Researcher: The target is the divalent cation tolerance protein from Dokdonia: MMLLNVVAHSAAQAREITIYLLENKFVAQASIGEKELYELNSDHELQGSKQYVIKGISKALLFDTINKKLRKKYQKRMPTLFAEPLIYMDFEQNKEFLERIVKV

The starting antibody Fv, numbered sequentially along each chain, is: VH: EVKLLESGGGLVQPGGSQKLSCAASGFTVNDYAMSWVRQAPGKGLEWIGEIYDYSDDTNYTPSLKDKFIISRDNAKNTLYLQMSKVRSEDTALYYCARQFFNYMDYWGQGTTLTVSS VL: DIVMTQAAFSNPVTLGTSASISCRSSKSLEDDDGFQDLYWYLQKPGQSPQLLIYQLSKLHSGVPDRFSSSGSGTDFTLRISRVEAEDVGVYYCAQDYDQPRTFGGGTKLEIK

Modelled complex:
């Protein structure tokens, strides 16, 4: 099992991706969080921007499929996409989540 | 309520230029990829091109690439289609459509462009 | 470009019976993962197009479940069970597998 992470550029992109992932059963559930990303600008000043982070519970074998689908849609506008391994999960919740994710 | 209203059609001379507008309400035009689609009289639908959400990147049907320019004005919440060197073949009903991922979920009513022959 | 082919007219149908509309693509629309980027739009008389079905078989919000779509590779079928008077119009299949997006020529559904 993996925790899929998608860092979207806008709330609208985050909503669109979340609905797409859920409708295709690429994730069992997803959350959207807002974060502030801080970087130094060319004047060495701290510059913040708002980011929208989608976290979805999925199967690790689906990562390449999801990557291809999002890359095809967004191209230059591709959000940041990565996954974290879920080493352990409650066994009842694991069973429930696997039922909601497309079989691979 | 999502609504799209096209305008700026009418009669134009061959070789002329025209700019069509698509006023959006019920959503922010910059938050969605938007398409233009046309329908010649008695014919089917032809996808012209799109402008992507949050950026000004555009993509066109290759045979139409140099004829059309898609743009938007976020302050007016309005999408545009600029046409150049129009010909009689460009006579059509022109629709704007909102995209959701890779399909067009809401369409305007269309505006008719007629190129005099 | 992927060419989408439809007959211009369906066989006329009696209200309350079923109808089928065929669509053929010049190239397989099935990706490596078995997903197919086939779409169906309806244009009712005097109206703009409306989305019916996306991703081969998924009904758009508000579309009655008497509409269904199936197919694979290059051959696709829209089925309408219990045809109603409001179903009259032109049905377009469309693809988003390769750029540019392309539509079929449209199939007019006729009622006897």
């Amino acid at each position: 099992m993996m925790l899929l992470n998608v860092v979207a550029h806008s709330a609208a992109q985050a909503r669109e991706i979340t609905i797409y992932l859920l409708e295709n059963k690429f994730v069992a559930q997803a959350s959207i969080g807002e974060k502030e990303l801080y970087e130094l600008n060319s004047d060495h000043e701290l510059q913040g921007s708002k980011q929208y982070v989608i976290k979805g519970i999925s199967k690790a074998l689906l990562f390449d499929t999801i990557n291809k689908k999002l890359r095809k849609k967004y191209q230059k506008r591709m959000p940041t996409l990565f996954a974290e391994p879920l080493i352990y999960m409650d066994f009842e919740q694991n069973k429930e989540f696997l039922e909601r994710i497309v079989k691979v | 309520e999502v609504k799209l209203l096209e305008s700026g059609g009418g009669l134009v001379q061959p070789g002329g230029s025209q700019k069509l507008s698509c006023a959006a309400s019920g959503f922010t035009v910059n938050d969605y990829a938007m398409s233009w689609v046309r329908q010649a009289p008695g014919k089917g639908l032809e996808w012209i091109g799109e402008i992507y959400d949050y950026s000004d990147d555009t993509n066109y049907t290759p045979s139409l690439k140099d004829k059309f320019i898609i743009s938007r004005d976020n302050a007016k919440n309005t999408l545009y289609l600029q046409m150049s060197k129009v010909r009689s073949e460009d006579t059509a009903l022109y629709y704007c459509a909102r995209q959701f991922f890779n399909y067009m979920d809401y369409w305007g009513q269309g505006t008719t462009l007629t190129v005099s022959s | 470009d992927i060419v989408m082919t439809q007959a211009a007219f369906s066989n006329p149908v009696t209200l309350g019976t079923s109808a089928s509309i065929s669509c053929r693509s010049s190239k397989s629309l099935e990706d490596d993962d078995g997903f197919q980027d086939l779409y169906w739009y309806l244009q009712k008389p005097g109206q703009s197009p409306q989305l019916l079905i996306y991703q081969l078989s998924k009904l758009h919000s508000g579309v009655p479940d008497r509409f269904s779509s199936s197919g694979s590779g290059t051959d696709f079928t829209l089925r309408i069970s219990r045809v109603e008077a409001e179903d009259v119009g032109v049905y377009y299949c469309a693809q988003d597998y390769d750029q540019p997006r392309t539509f079929g020529g449209g199939t007019k559904l006729e009622i006897k």

Modeller: Every structure and outcome here is a prediction, with no binding measurements behind it.

Researcher: The first round puts leucine in place of H:Tyr52, glycine in place of H:Tyr54, threonine in place of H:Ser55 and leucine in place of H:Phe100. H: and L: mark the heavy and light chains; target residues have no prefix. The first three originals rest against Arg77, H:Tyr54 also against His9, and H:Phe100 against Glu16 and Ile19. Which binds more tightly, this variant or the start?

Modeller: The start is predicted to, and remains the current lead. The variant cannot be placed reliably, and no single change can be blamed.

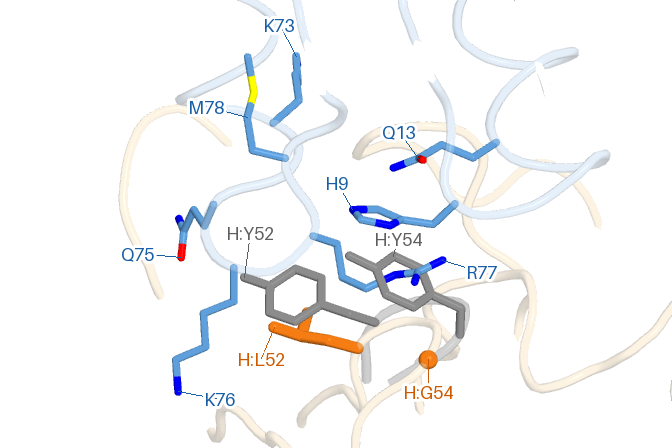
Glycine in place of H:Tyr54 and leucine in place of H:Tyr52 near His9 and Arg77, with old side chains gray, new ones orange and target residues blue. Only one of the repeated predictions is pictured each time, with dashes for its possible hydrogen bonds; only those that persist from model to model count as bonds in the text.

Researcher: Would tyrosine in place of H:Phe100 alone, beside Glu16 and Ile19, alter binding?

Modeller: Yes, predicted binding weakens. The pose is uncertain, but the site may lack room for a hydroxyl on that rigid ring.

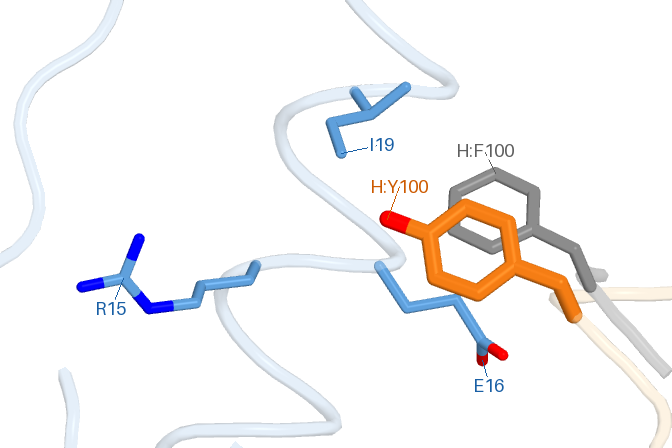
Tyrosine in place of H:Phe100, near Glu16 and Ile19.

Researcher: Take leucine in place of H:Asp31, phenylalanine in place of H:Tyr32, asparagine in place of H:Asp53 and aspartate in place of H:Phe101. The originals respectively touch Ala12, graze Arg15, pair with Arg77 and nestle among Glu16, Tyr20, Leu70, Lys73 and Tyr74. Is this variant worse?

Modeller: Yes, far worse by prediction, with no dependable pose. Burying a charge in that largely hydrophobic pocket is a plausible cause, though not isolated.

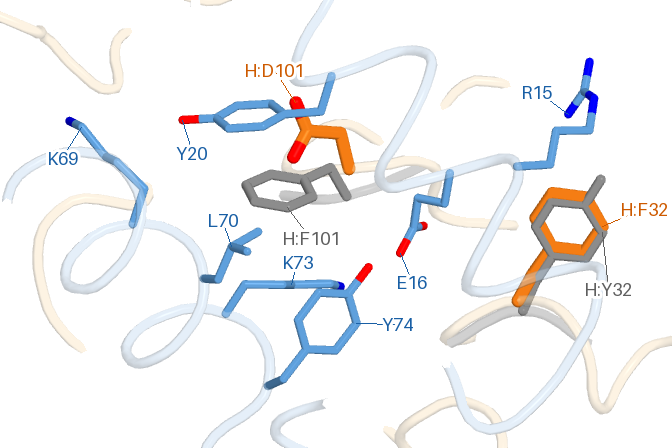
Aspartate in place of H:Phe101 and phenylalanine in place of H:Tyr32, overlaid on the earlier pose near Arg15, Tyr20 and Tyr74.

Researcher: Next come glutamine in place of H:Tyr52, lysine in place of H:Gln99, tryptophan in place of H:Phe100 and glutamine in place of L:Asp31. H:Tyr52 meets Arg77, H:Gln99 brushes Glu16 and Lys73, H:Phe100 covers Glu16 and Ile19, and L:Asp31 pairs with Lys69. What happens to the bound state?

Modeller: It is predicted to be greatly destabilised. The contacts are unresolved, but a lost salt bridge, extra bulk and positive charge near Lys73 could all contribute.

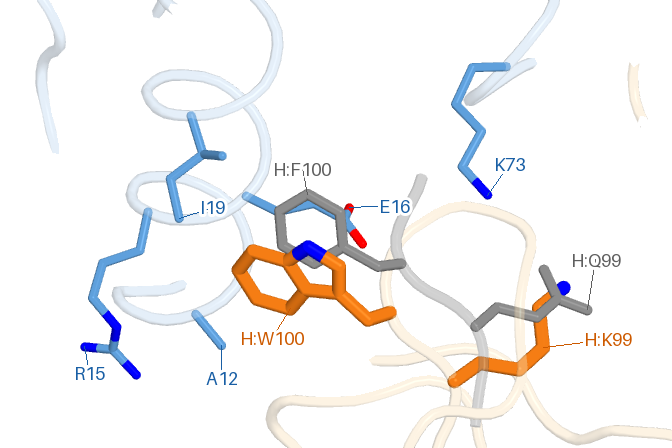
Tryptophan in place of H:Phe100 and lysine in place of H:Gln99, near Glu16, Ile19 and Lys73.

Researcher: Consider proline in place of H:Asp31, tyrosine in place of L:Asp32, leucine in place of L:Tyr54 and glutamate in place of L:Gln55. In order, the originals touch Ala12, pair with Lys68, and hydrogen-bond to Glu23 and Asn24. Would this be preferred?

Modeller: No, the current lead is predicted to bind better. No clear pose emerges; losing those polar contacts may be the cost.

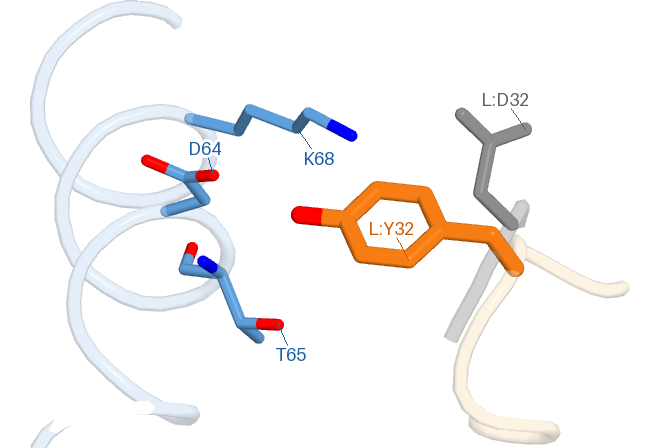
Tyrosine in place of L:Asp32, overlaid on the earlier pose near Thr65 and Lys68.

Researcher: Now take valine in place of H:Asp53, serine in place of L:Asp32, asparagine in place of L:Asp96 and serine in place of L:Tyr97. H:Asp53 pairs with Arg77 but lies near the like-charged Glu16, L:Asp32 pairs with Lys68, and the others bond to Lys72 through their backbones. Should affinity increase?

Modeller: No, essentially no difference is expected, so the current lead stays. Valine meets Tyr74, H:Asp53's salt bridge goes, L:Ser32 hydrogen-bonds to Lys68, and both backbone bonds survive, as such bonds can with different side chains. Elsewhere, L:Lys58 loses its bond to Glu23. Gains and losses may cancel.

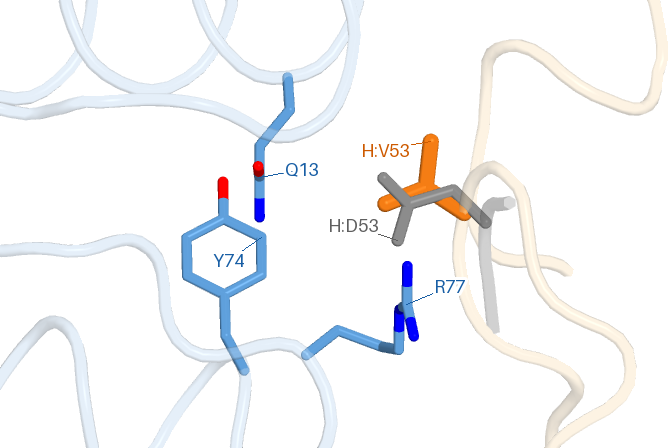
Valine in place of H:Asp53, near Tyr74 and Arg77.

Researcher: With only tyrosine in place of L:Asp31, the salt-bridge partner of Lys69, which design binds more tightly?

Modeller: The current lead, by a wide predicted margin. The variant has no reliable pose. Lys69 probably needs a compact, negatively charged partner.

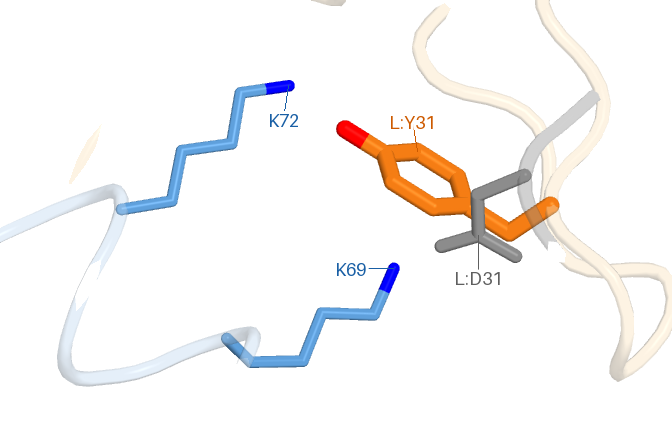
Tyrosine in place of L:Asp31, overlaid on the earlier pose near Lys69 and Lys72.

Researcher: This round has glutamine in place of H:Asp53, valine in place of H:Phe101, alanine in place of L:Tyr54 and leucine in place of L:Lys58. H:Asp53 pairs with Arg77, H:Phe101 fills the Tyr20 pocket, both light-chain residues hydrogen-bond to Glu23, and L:Lys58 also to Asn24. Would binding differ?

Modeller: Yes, it is computed to be weaker. The placement is uncertain, though shrinking two aromatic residues could leave gaps.

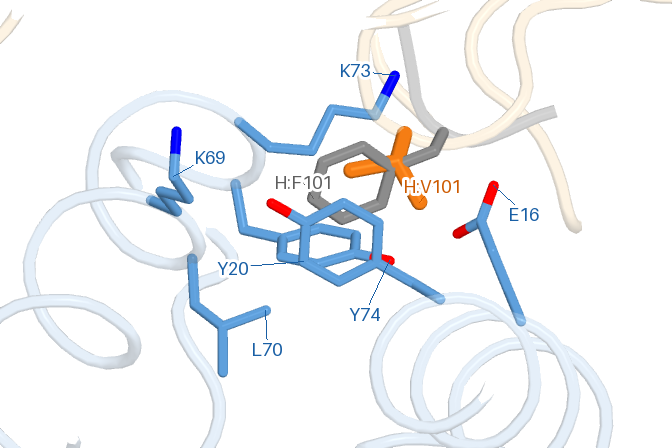
Valine in place of H:Phe101, near Tyr20, Leu70 and Tyr74.

Researcher: Is binding worse with phenylalanine in place of H:Tyr52, which lies against Arg77?

Modeller: No, it is predicted to be equivalent, and the change is not kept. The new ring makes no lasting contact and L:Lys58 loses its Glu23 bond, suggesting neither contact is essential.

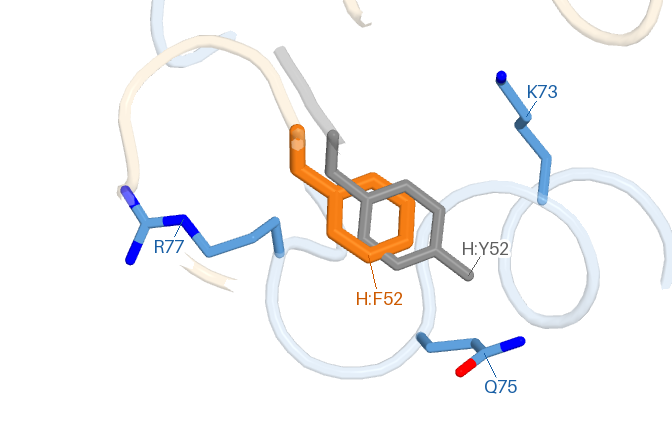
Phenylalanine in place of H:Tyr52, near Lys73 and Arg77.

Researcher: How does glutamine in place of H:Phe100, against Glu16 and Ile19, affect the bound state?

Modeller: It is predicted to be stabilised, and this becomes the current lead. Glutamine keeps both contacts and adds a hydrogen bond to the Glu16 backbone, so a flexible amide seems to fit better than a ring. H:Gln99 gains a bond to Lys73 and H:Tyr103 one to Glu23, while L:Tyr54 and L:Lys58 lose theirs to Glu23 and H:Ser55 slips from Arg77.

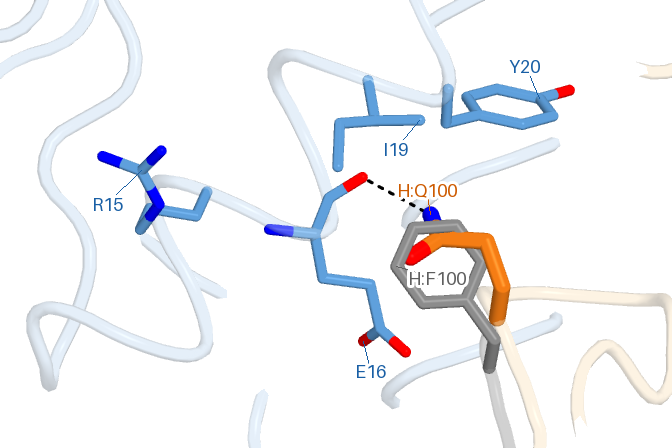
Glutamine in place of H:Phe100, near Glu16 and Ile19.

Researcher: Next are leucine in place of H:Tyr103, asparagine in place of L:Asp33, lysine in place of L:Tyr54 and leucine in place of L:Tyr97. H:Tyr103 and L:Tyr54 press on Glu23, L:Asp33 engages Thr65 and Lys68, and the L:Tyr97 backbone bonds to Lys72. Would this be preferred?

Modeller: No, the current lead is predicted to bind far better. Without a trustworthy pose, I can only suspect the lost rings around Glu23 and the lost charge beside Lys68.

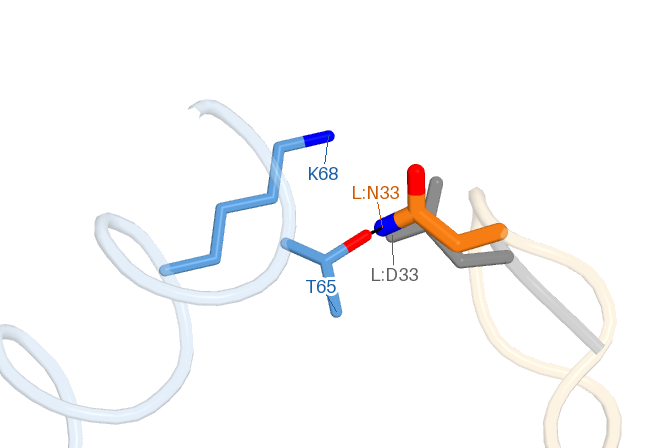
Asparagine in place of L:Asp33, near Thr65 and Lys68.

Researcher: Should serine in place of L:Tyr54 alone, a framework residue resting on Glu23, increase affinity?

Modeller: No, a large decrease is expected. Its contacts are unresolved, but serine is probably too short to replace the ring's packing.

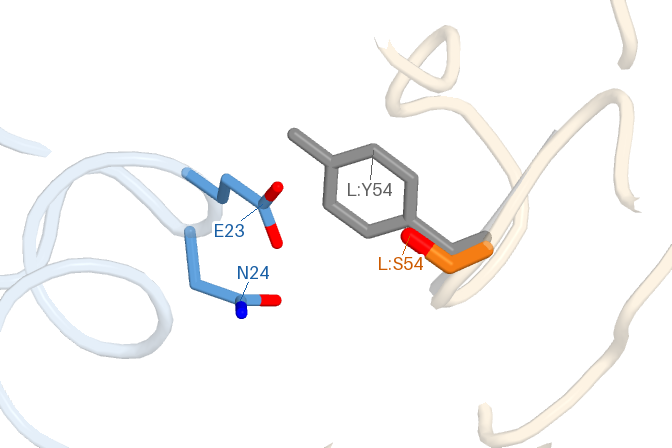
Serine in place of L:Tyr54, overlaid on the earlier pose near Glu23 and Asn24.

Researcher: Compare the current lead with leucine in place of H:Phe101, which sits among Tyr20, Leu70, Lys73 and Tyr74. Which binds more tightly?

Modeller: The predictions strongly favor the current lead and give the variant no settled pose. Hydrophobicity alone seems insufficient. The pocket likely needs a broad aromatic ring, consistent with the aspartate and valine rounds.

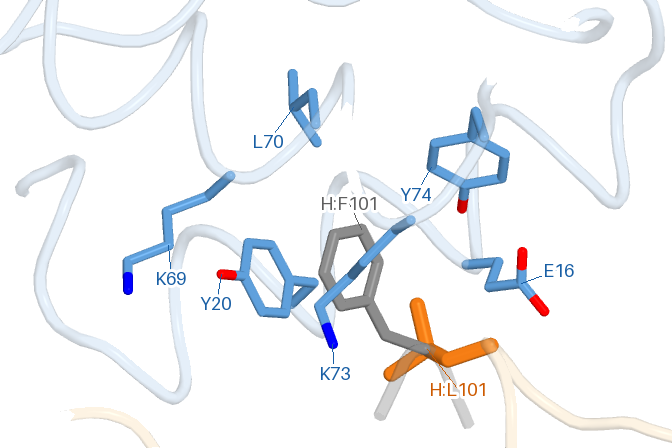
Leucine in place of H:Phe101, near Tyr20, Leu70 and Tyr74.

Researcher: Would arginine in place of H:Tyr54, which now touches Ser10, alter binding?

Modeller: Yes, predicted binding strengthens, making this the current lead. Arginine touches Ser10 too, so the contacts do not explain the gain.

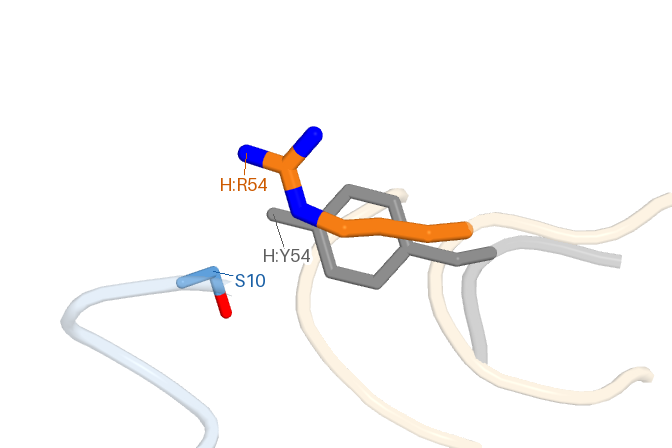
Arginine in place of H:Tyr54, near Ser10.

Researcher: Is binding worse with arginine in place of H:Tyr103, which rests on and hydrogen-bonds to Glu23?

Modeller: No, it is modelled as equivalent, so tyrosine stays. Arginine forms a salt bridge with Glu23, and the light chain gains bonds to Glu23 and Asn24. However, H:Gln99 loses its Lys73 bond and H:Gln100 lets go of Glu16, perhaps offsetting that.

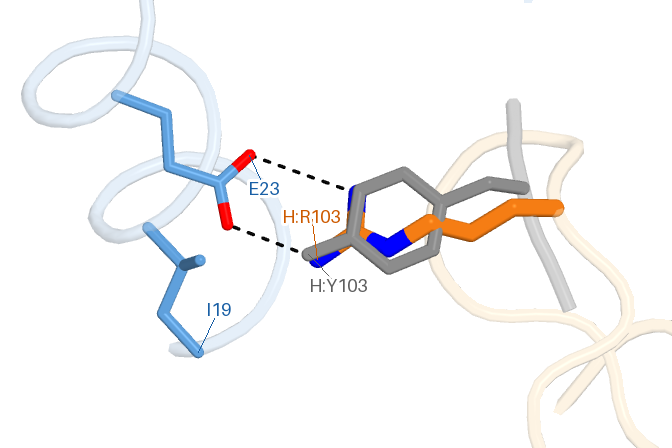
Arginine in place of H:Tyr103, near Ile19 and Glu23.

Researcher: How does aspartate in place of H:Ala33, which just grazes Lys73, affect the bound state?

Modeller: Its predicted stability is about the same, and the current lead stands. Aspartate bridges to Lys73 and Arg77, but H:Gln99 loses its Lys73 bond and H:Asp53 its packing against Arg77. Those target residues may simply be trading partners.

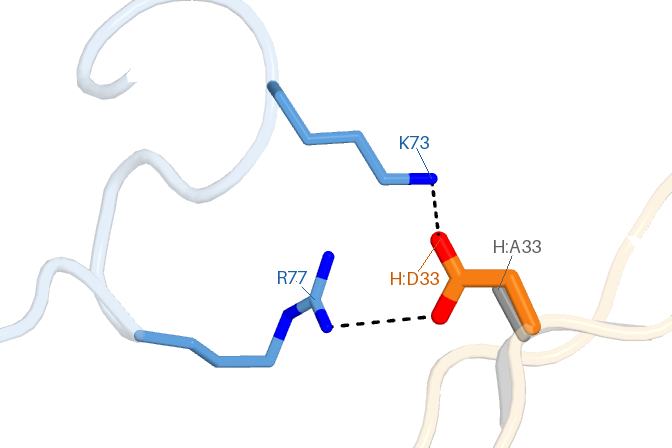
Aspartate in place of H:Ala33, near Lys73 and Arg77.

Researcher: Combine aspartate in place of H:Ala33 with leucine in place of H:Tyr52, threonine in place of H:Ser55 and glutamate in place of H:Gln99. H:Ala33 grazes Lys73 and H:Gln99 hydrogen-bonds to it; H:Tyr52 rests on Arg77 and H:Ser55 brushes it. Would this be preferred?

Modeller: Yes, it is predicted to bind better and becomes the current lead. H:Asp33 bridges to Lys73 and Arg77, H:Glu99 pairs with Lys73, and leucine and threonine lie against Arg77, though H:Asp53 again loses that packing. H:Arg54 reaches His9 and H:Asp57 pairs with Lys76. Matching this basic patch with several acids probably helps, but no single change can take the credit.

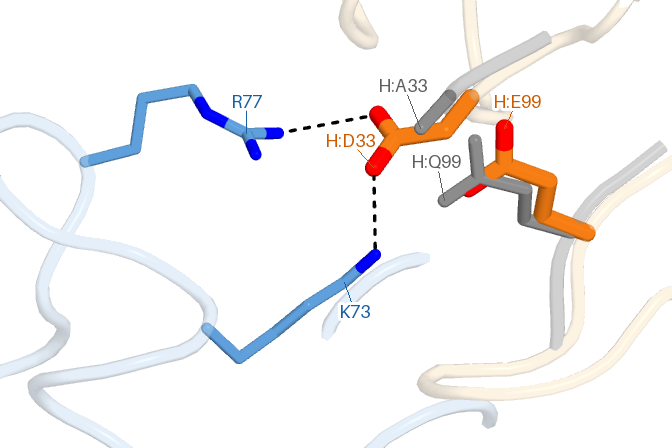
Glutamate in place of H:Gln99 and aspartate in place of H:Ala33, near Lys73 and Arg77.

Researcher: Which design is best overall?

Modeller: That one, carrying H:Asp33, H:Leu52, H:Arg54, H:Thr55, H:Glu99 and H:Gln100. It is predicted to bind far better than the start, with moderate confidence in its interface: VH: EVKLLESGGGLVQPGGSQKLSCAASGFTVNDYDMSWVRQAPGKGLEWIGEILDRTDDTNYTPSLKDKFIISRDNAKNTLYLQMSKVRSEDTALYYCAREQFNYMDYWGQGTTLTVSS VL: DIVMTQAAFSNPVTLGTSASISCRSSKSLEDDDGFQDLYWYLQKPGQSPQLLIYQLSKLHSGVPDRFSSSGSGTDFTLRISRVEAEDVGVYYCAQDYDQPRTFGGGTKLEIK

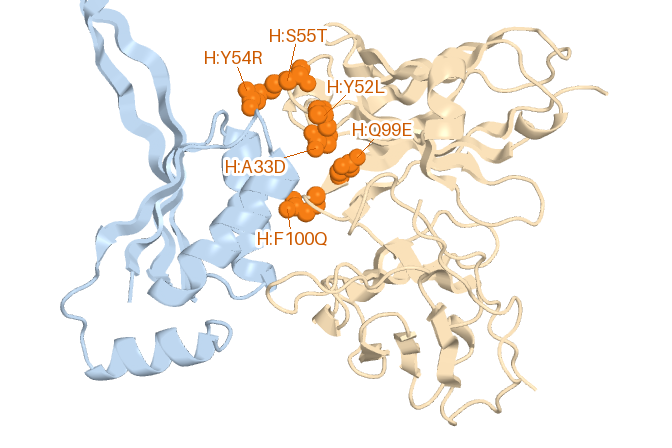
The whole final complex, with the target pale blue, the binder pale orange and side chains that differ from the start as orange spheres.

Researcher: What does this target want from a binder?

Modeller: The predictions favor aromatic rings at H:Phe101, in the pocket lined by Tyr20, Leu70 and Tyr74, and at L:Tyr54, against Glu23. They prefer glutamine at H:100, beside Glu16 and Ile19, and arginine at H:54, for unclear reasons. They also favor acids facing the basic residues: L:Asp31 at Lys69, and H:Asp33 with H:Glu99, as part of a combined change, around Lys73 and Arg77. Adding salt bridges through a single change need not help. They argue against shrinking either aromatic anchor, putting a larger ring at H:100, or trading L:Asp31 for a bulky neutral side chain.